Student: Which surface of this DUF3958 domain-containing protein from Bacillus does the 70-residue minibinder cover?

Target: MSQDIENKIKQLNQKLRSVFEEQDRNQSAIQTQEQAEEDFYEWKNQNRRLFNRILETWHGDREVSHFLKNICQEAQHIERKLTFEFENKKEVLLKERRDLSDLENELSYQQQQLAREVNA

Starting binder: MSRELSPGAGKSKKALQPIVQEGLEEVIEINPGGRPDPERRKKVIAFARRVYEVMKEVLREFREVVEDDR

Structure prediction before any mutation:
């Protein structure tokens, strides 16, 4: 087997190992993201229920209801922005997963072709 | 393995839950049919302010998860 083919096989193995490591990190990030999204959704709903209950009880008090409505508006603004940021992060992570899978497939194909050259 | 790998999100749930349990009962159970008095109004505003400050901290923690490189 030529020295050139052996060097190519070694380089492909190193690249594949790196891709597998990146895939593991990407999968962990996706799992963390999915858990955080679920927790954020539950937390958002709990807050909405809490402030709605307080507003129902105190809507007749002008000072309390004005203060609560201002807080709710500020919180909703932040929640909407964070929802958008979660969605963007999810798209980035899923694209990365797809790109790493494509790279793995390409490198595996090259490895298979080199194995055929060795056996020829 | 019983351990969650989302510490920021788990911490956020814990931080809010005790405040909601204590404050909600106080706010709702206080004389719903009576005249609002200054002490009850003061307690409701103080409770809502505490919840809002906790909400800001929790939202910062969620943002850190979004901005984390992994």
């Amino acid at each position: 087997m030529s020295q050139d083919i052996e060097n190519k096989i070694k380089q492909l193995n190193q690249k594949l190992r790196s891709v597998f490591e990146e895939q593991d990190r990407n999968q962990s990030a996706i799992q963390t993201q999915e858990q955080a999204e679920e927790d954020f959704y539950e937390w958002k709903n709990q807050n909405r229920r809490l402030f709605n209950r307080i507003l129902e009880t105190w809507h007749g008090d002008r000072e309390v209801s004005h203060f609560l409505k201002n807080i709710c508006q500020e919180a909703q603004h932040i929640e909407r922005k964070l929802t958008f940021e979660f969605e963007n992060k999810k798209e980035v992570l899923l694209k990365e997963r797809r790109d790493l899978s494509d790279l793995e497939n390409e490198l595996s194909y090259q490895q298979q072709q080199l194995a055929r050259e060795v056996n020829a | 393995m019983s351990r969650e790998l989302s510490p920021g999100a788990g911490k956020s749930k814990k931080a809010l839950q005790p405040i909601v349990q204590e404050g909600l009962e106080e706010v709702i159970e206080i004389n719903p049919g009576g005249r609002p008095d200054p002490e009850r109004r003061k307690k409701v505003i103080a409770f809502a302010r505490r919840v809002y400050e906790v909400m800001k901290e929790v939202l910062r923690e969620f943002r850190e998860v979004v901005e984390d490189d992994r």

Tutor: A long helical face, with aromatic side chains such as the target's Trp43, Trp58 and Phe67 among charged ones. All structures and binding effects here are computed, so they may be mistaken.

Student: What comes of the first trial, with tyrosine in place of the binder's Phe62 and isoleucine in place of its Asp69?

Tutor: Predicted affinity increases, making this the current lead. Tyr62, on the second helix, keeps phenylalanine's contact with the target's Phe40 and Trp43 and adds hydrogen bonding to Asp39. Ile69, in the tail, reaches the target's Ala29, Thr32, Gln33 and Lys89, where aspartate had no steady partner. Either substitution could be responsible.

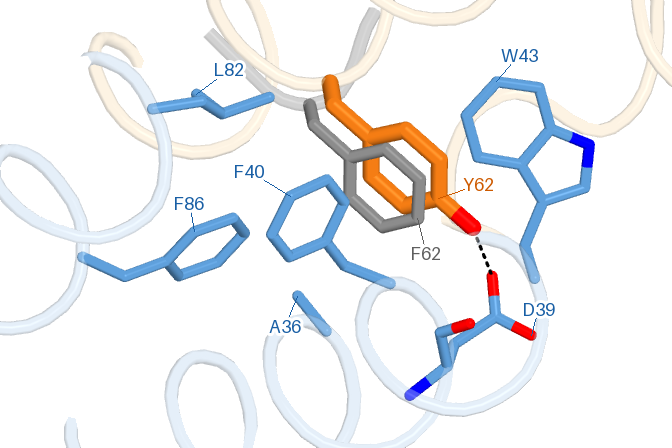
Tyrosine in place of Phe62 near the target's Asp39 and Trp43, with the old side chain gray, the new orange and target residues blue. In every panel, a dashed line is a polar contact in that particular model; a bond that most other predictions lack is treated as absent in the text.

Student: Next, histidine in place of Arg49 and serine in place of Leu59?

Tutor: Predicted affinity is about unchanged, so the lead stays. His49 only grazes the target's Phe67, and little Ser59 loosens leucine's hold on Trp43 and Ile78. Those contacts seem dispensable.

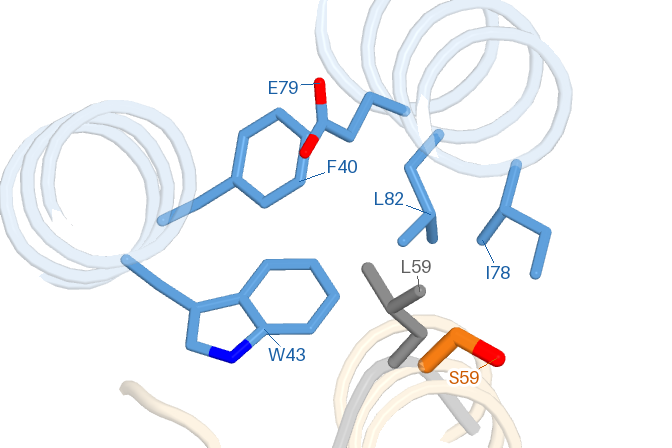
Serine in place of Leu59, by the target's Trp43 and Ile78.

Student: Glutamine in place of Ile45, with threonine in place of Val51?

Tutor: The modelled interface deteriorates. Gln45 retains the target's Phe67 but loses Glu63 and Val64, while Thr51 still meets Phe51. Polar groups probably suit these greasy neighbours poorly.

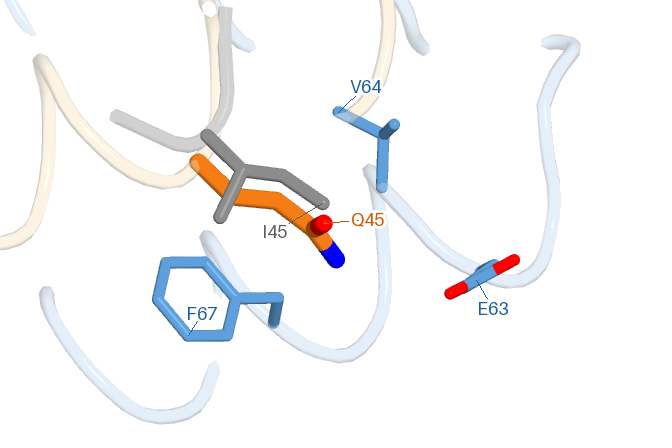
Glutamine in place of Ile45, by the target's Glu63, Val64 and Phe67.

Student: What about leucine in place of Tyr52 and histidine in place of Tyr62?

Tutor: Predicted affinity is much lower, and the binder shifts. Leu52 cannot hydrogen-bond to the target's Glu74 as tyrosine does. His62 abandons Asp39, Phe40 and Trp43, lying against Leu82, Glu85 and Phe86. Either loss might matter.

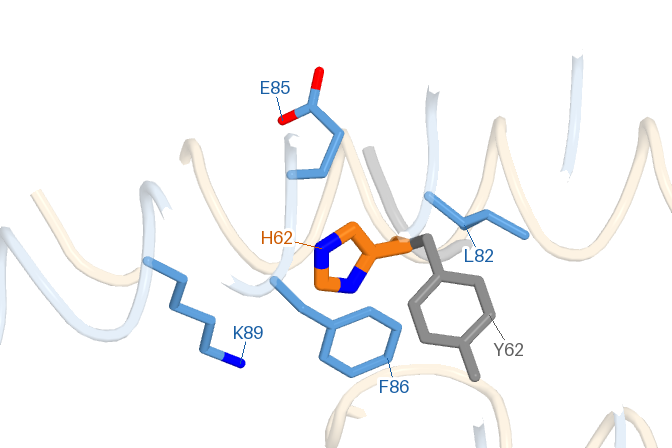
Histidine in place of Tyr62 near the target's Leu82 and Phe86, with the old binder overlaid on the new pose.

Student: And glycine in place of Asn31, with isoleucine in place of Phe47?

Tutor: This design is predicted to bind far better and becomes the current lead. Gly31, in the loop between the helices, merely brushes the target's Thr57 and Trp58, and Ile47 gives up phenylalanine's contact with Ile54, which hardly explains the gain. Perhaps the first helix settles differently, since the binder's Gln17 and Val20 now meet the target's Trp43.

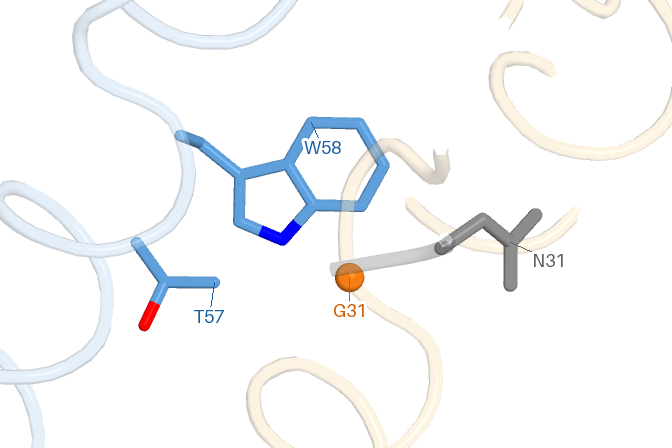
Glycine in place of Asn31 near the target's Thr57 and Trp58, with the old binder overlaid on the new pose.

Student: Phenylalanine in place of Arg49 and valine in place of Tyr62?

Tutor: Together they are expected to reduce affinity. Phe49 rests on the target's Phe67 as arginine does. Val62 keeps Phe40 and Leu82 but loses Asp39 and Trp43, plausibly because it is too short.

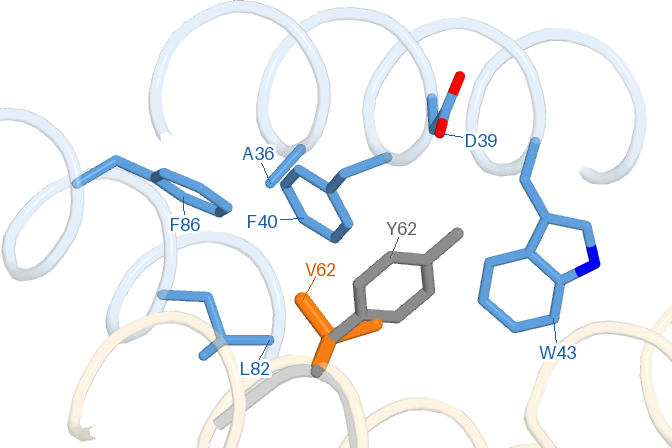
Valine in place of Tyr62, by the target's Phe40, Trp43 and Leu82.

Student: How does alanine in place of Arg40 fare, with glutamine in place of Met55?

Tutor: Predicted affinity decreases sharply. Ala40 loses arginine's contact with the target's Trp58, and Gln55 keeps Phe51 but loses Trp43. Flexible, nonpolar methionine may fit among these rings better than an amide, though the effects aren't separable.

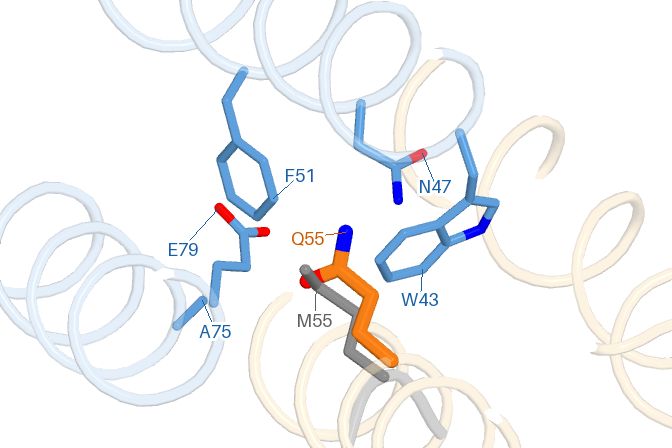
Glutamine in place of Met55, by the target's Trp43 and Phe51.

Student: Alanine in place of Pro32, and lysine in place of Arg41?

Tutor: The modelled interface is about as good, leaving the lead unchanged. Ala32 loses the target's Trp58 and only skims Thr57. Lys41 preserves the salt bridge to Asp61 and adds one to Glu63, so either positive side chain seems adequate.

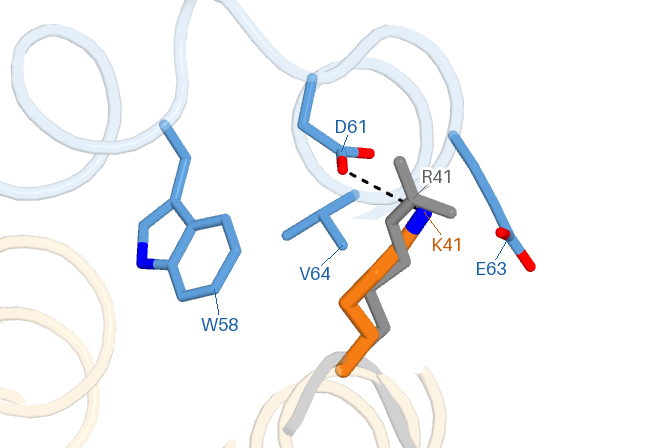
Lysine in place of Arg41, by the target's Asp61 and Glu63.

Student: Proline in place of Gln17, with tyrosine in place of Arg49?

Tutor: The pair is predicted to bind much worse. Tyr49 still meets the target's Phe67, but Pro17 nearly loses Trp43. Proline may distort the first helix, whose Val20, Gln21 and Glu25 also lose contacts.

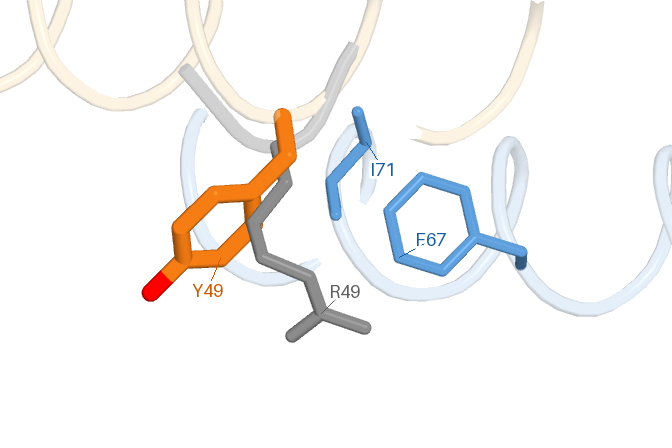
Tyrosine in place of Arg49, by the target's Phe67 and Ile71.

Student: What of arginine in place of Tyr62 and threonine in place of Ile69?

Tutor: The modelled interface deteriorates greatly, and the binder moves. Arg62 hydrogen-bonds to the target's Gln33 but leaves Asp39, Phe40 and Trp43, while Thr69 holds none of isoleucine's partners. Losing nonpolar contact at both sites is a plausible cause.

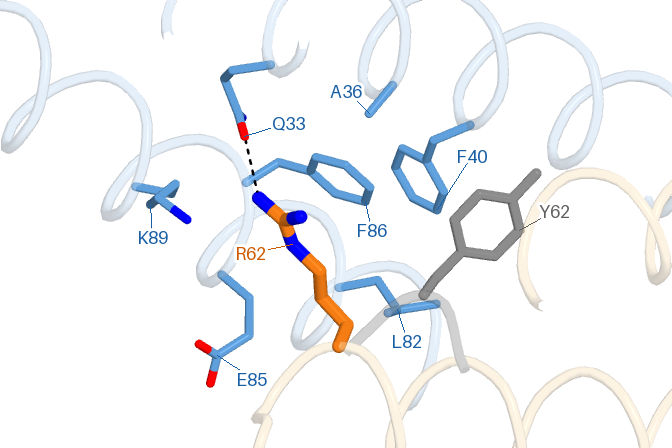
Arginine in place of Tyr62, by the target's Gln33, Leu82 and Phe86.

Student: Leucine in place of both Val20 and Arg49?

Tutor: Predicted affinity holds roughly steady, and the lead stands. Leu20 still touches the target's Trp43 and Leu49 its Phe67, suggesting that position 49 needs no charge.

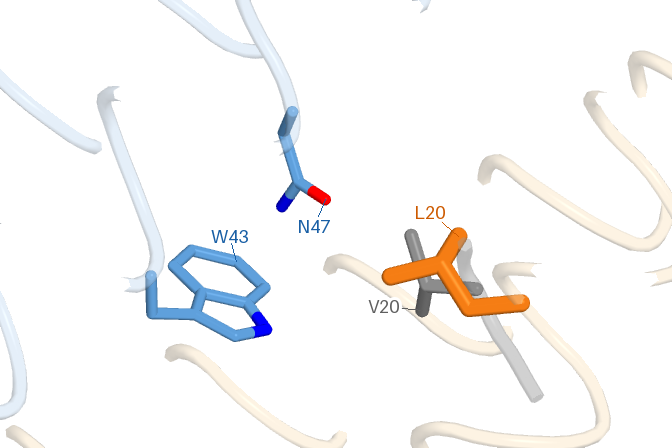
Leucine in place of Val20, by the target's Trp43 and Asn47.

Student: Methionine in place of Glu25, plus proline in place of Val66?

Tutor: Predicted affinity is far lower, with a shifted pose. Met25 loses the target's Leu50, and Pro66 loses Glu85, Phe86 and Lys89. Lacking a backbone amide hydrogen, proline may disrupt the second helix's end.

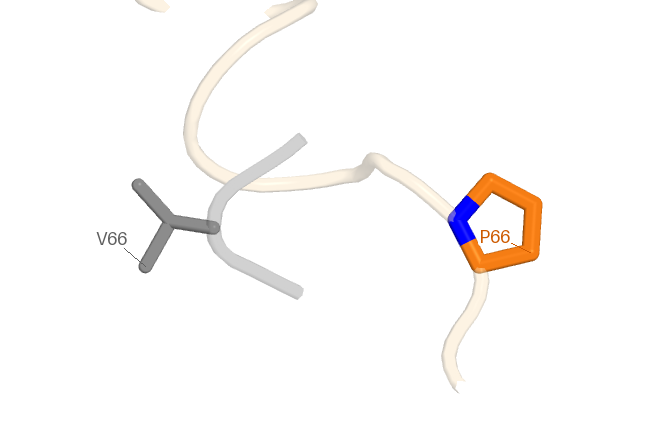
Proline in place of Val66, with the old binder overlaid on the new pose and no target residue close enough to draw.

Student: Tyrosine in place of Pro32 and isoleucine in place of Ala48?

Tutor: No real change in affinity is expected, so neither is kept. Tyr32 retains the target's Thr57 but not Trp58. Ile48 sits against Phe67, Leu68 and Ile71, which alanine scarcely reaches, yet the pair gains nothing.

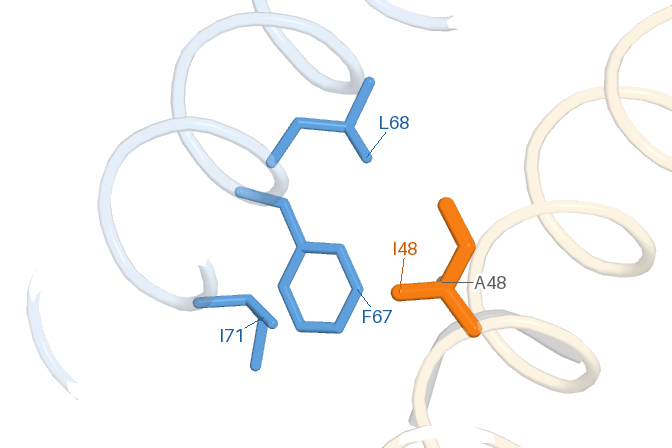
Isoleucine in place of Ala48, by the target's Phe67, Leu68 and Ile71.

Student: Alanine in place of Tyr52, with asparagine in place of Arg70?

Tutor: This is predicted to bind about as well, and the lead remains. Position 70 is peripheral either way. Ala52 keeps the target's Ile71 but loses Ala75 and the hydrogen bond to Glu74; a new salt bridge there from the binder's Lys56 may compensate. That points toward His62 in the earlier decline with Leu52.

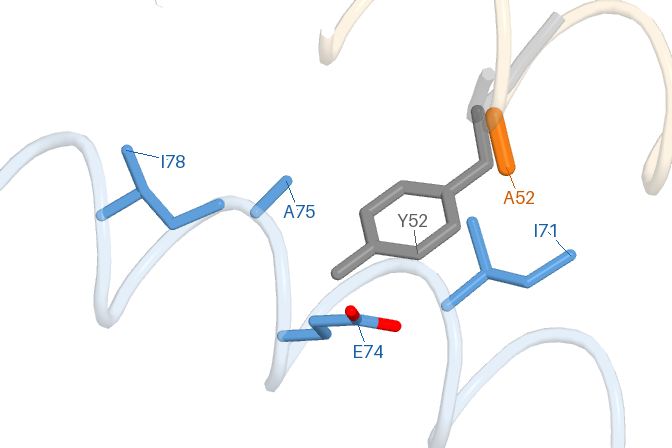
Alanine in place of Tyr52, by the target's Ile71 and Glu74.

Student: Serine in place of Pro32 and alanine in place of Val66?

Tutor: Predicted affinity decreases. Ser32 loses the target's Trp58, as the tolerated alanine and tyrosine do, so suspicion falls on Ala66. It hydrogen-bonds to Lys89 through the backbone but lacks valine's contact with Glu85 and Phe86.

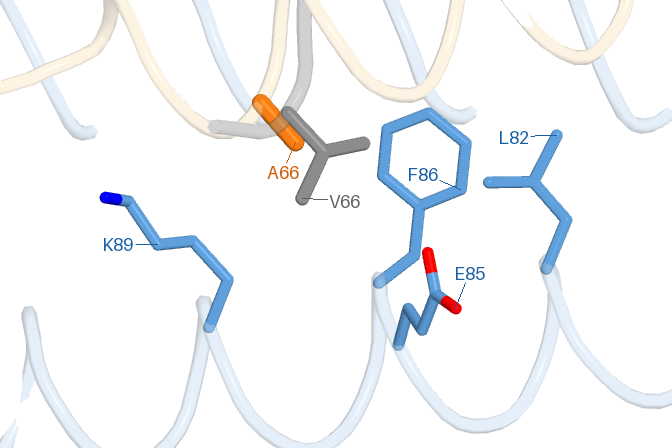
Alanine in place of Val66, by the target's Glu85, Phe86 and Lys89.

Student: And serine in place of Val44, with glutamine in place of Glu67?

Tutor: The modelled interface is essentially unchanged, as is the lead. Ser44 still meets the target's Trp58, and position 67 only brushes Lys89 either way.

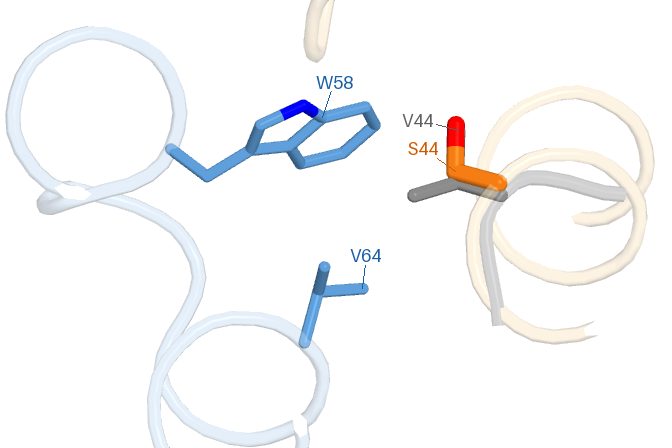
Serine in place of Val44, by the target's Trp58 and Val64.

Student: Which design comes out best, and what does this target want?

Tutor: The one carrying Gly31, Ile47, Tyr62 and Ile69, predicted to bind far better than the start.

Final binder: MSRELSPGAGKSKKALQPIVQEGLEEVIEIGPGGRPDPERRKKVIAIARRVYEVMKEVLREYREVVEDIR

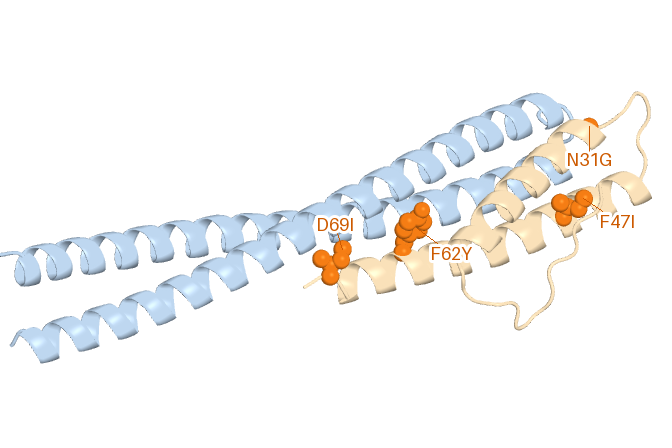
The final complex, with the target pale blue, the binder pale orange and side chains that differ from the start as orange spheres.

Tutor: Because substitutions come in pairs, individual roles are inferences. The predictions favor tyrosine at binder position 62 against the target's Asp39, Phe40 and Trp43, and nonpolar side chains at 45 by Phe67, 55 by Trp43, 66 by Phe86 and 69 by Ala29. They also favor Gly31 together with Ile47, and accept arginine or lysine at 41 opposite Asp61. Binder positions 32, 44 and 59 look forgiving. The predictions argue against proline at 17 or 66, histidine, valine or arginine at 62, and glutamine at 45 or 55.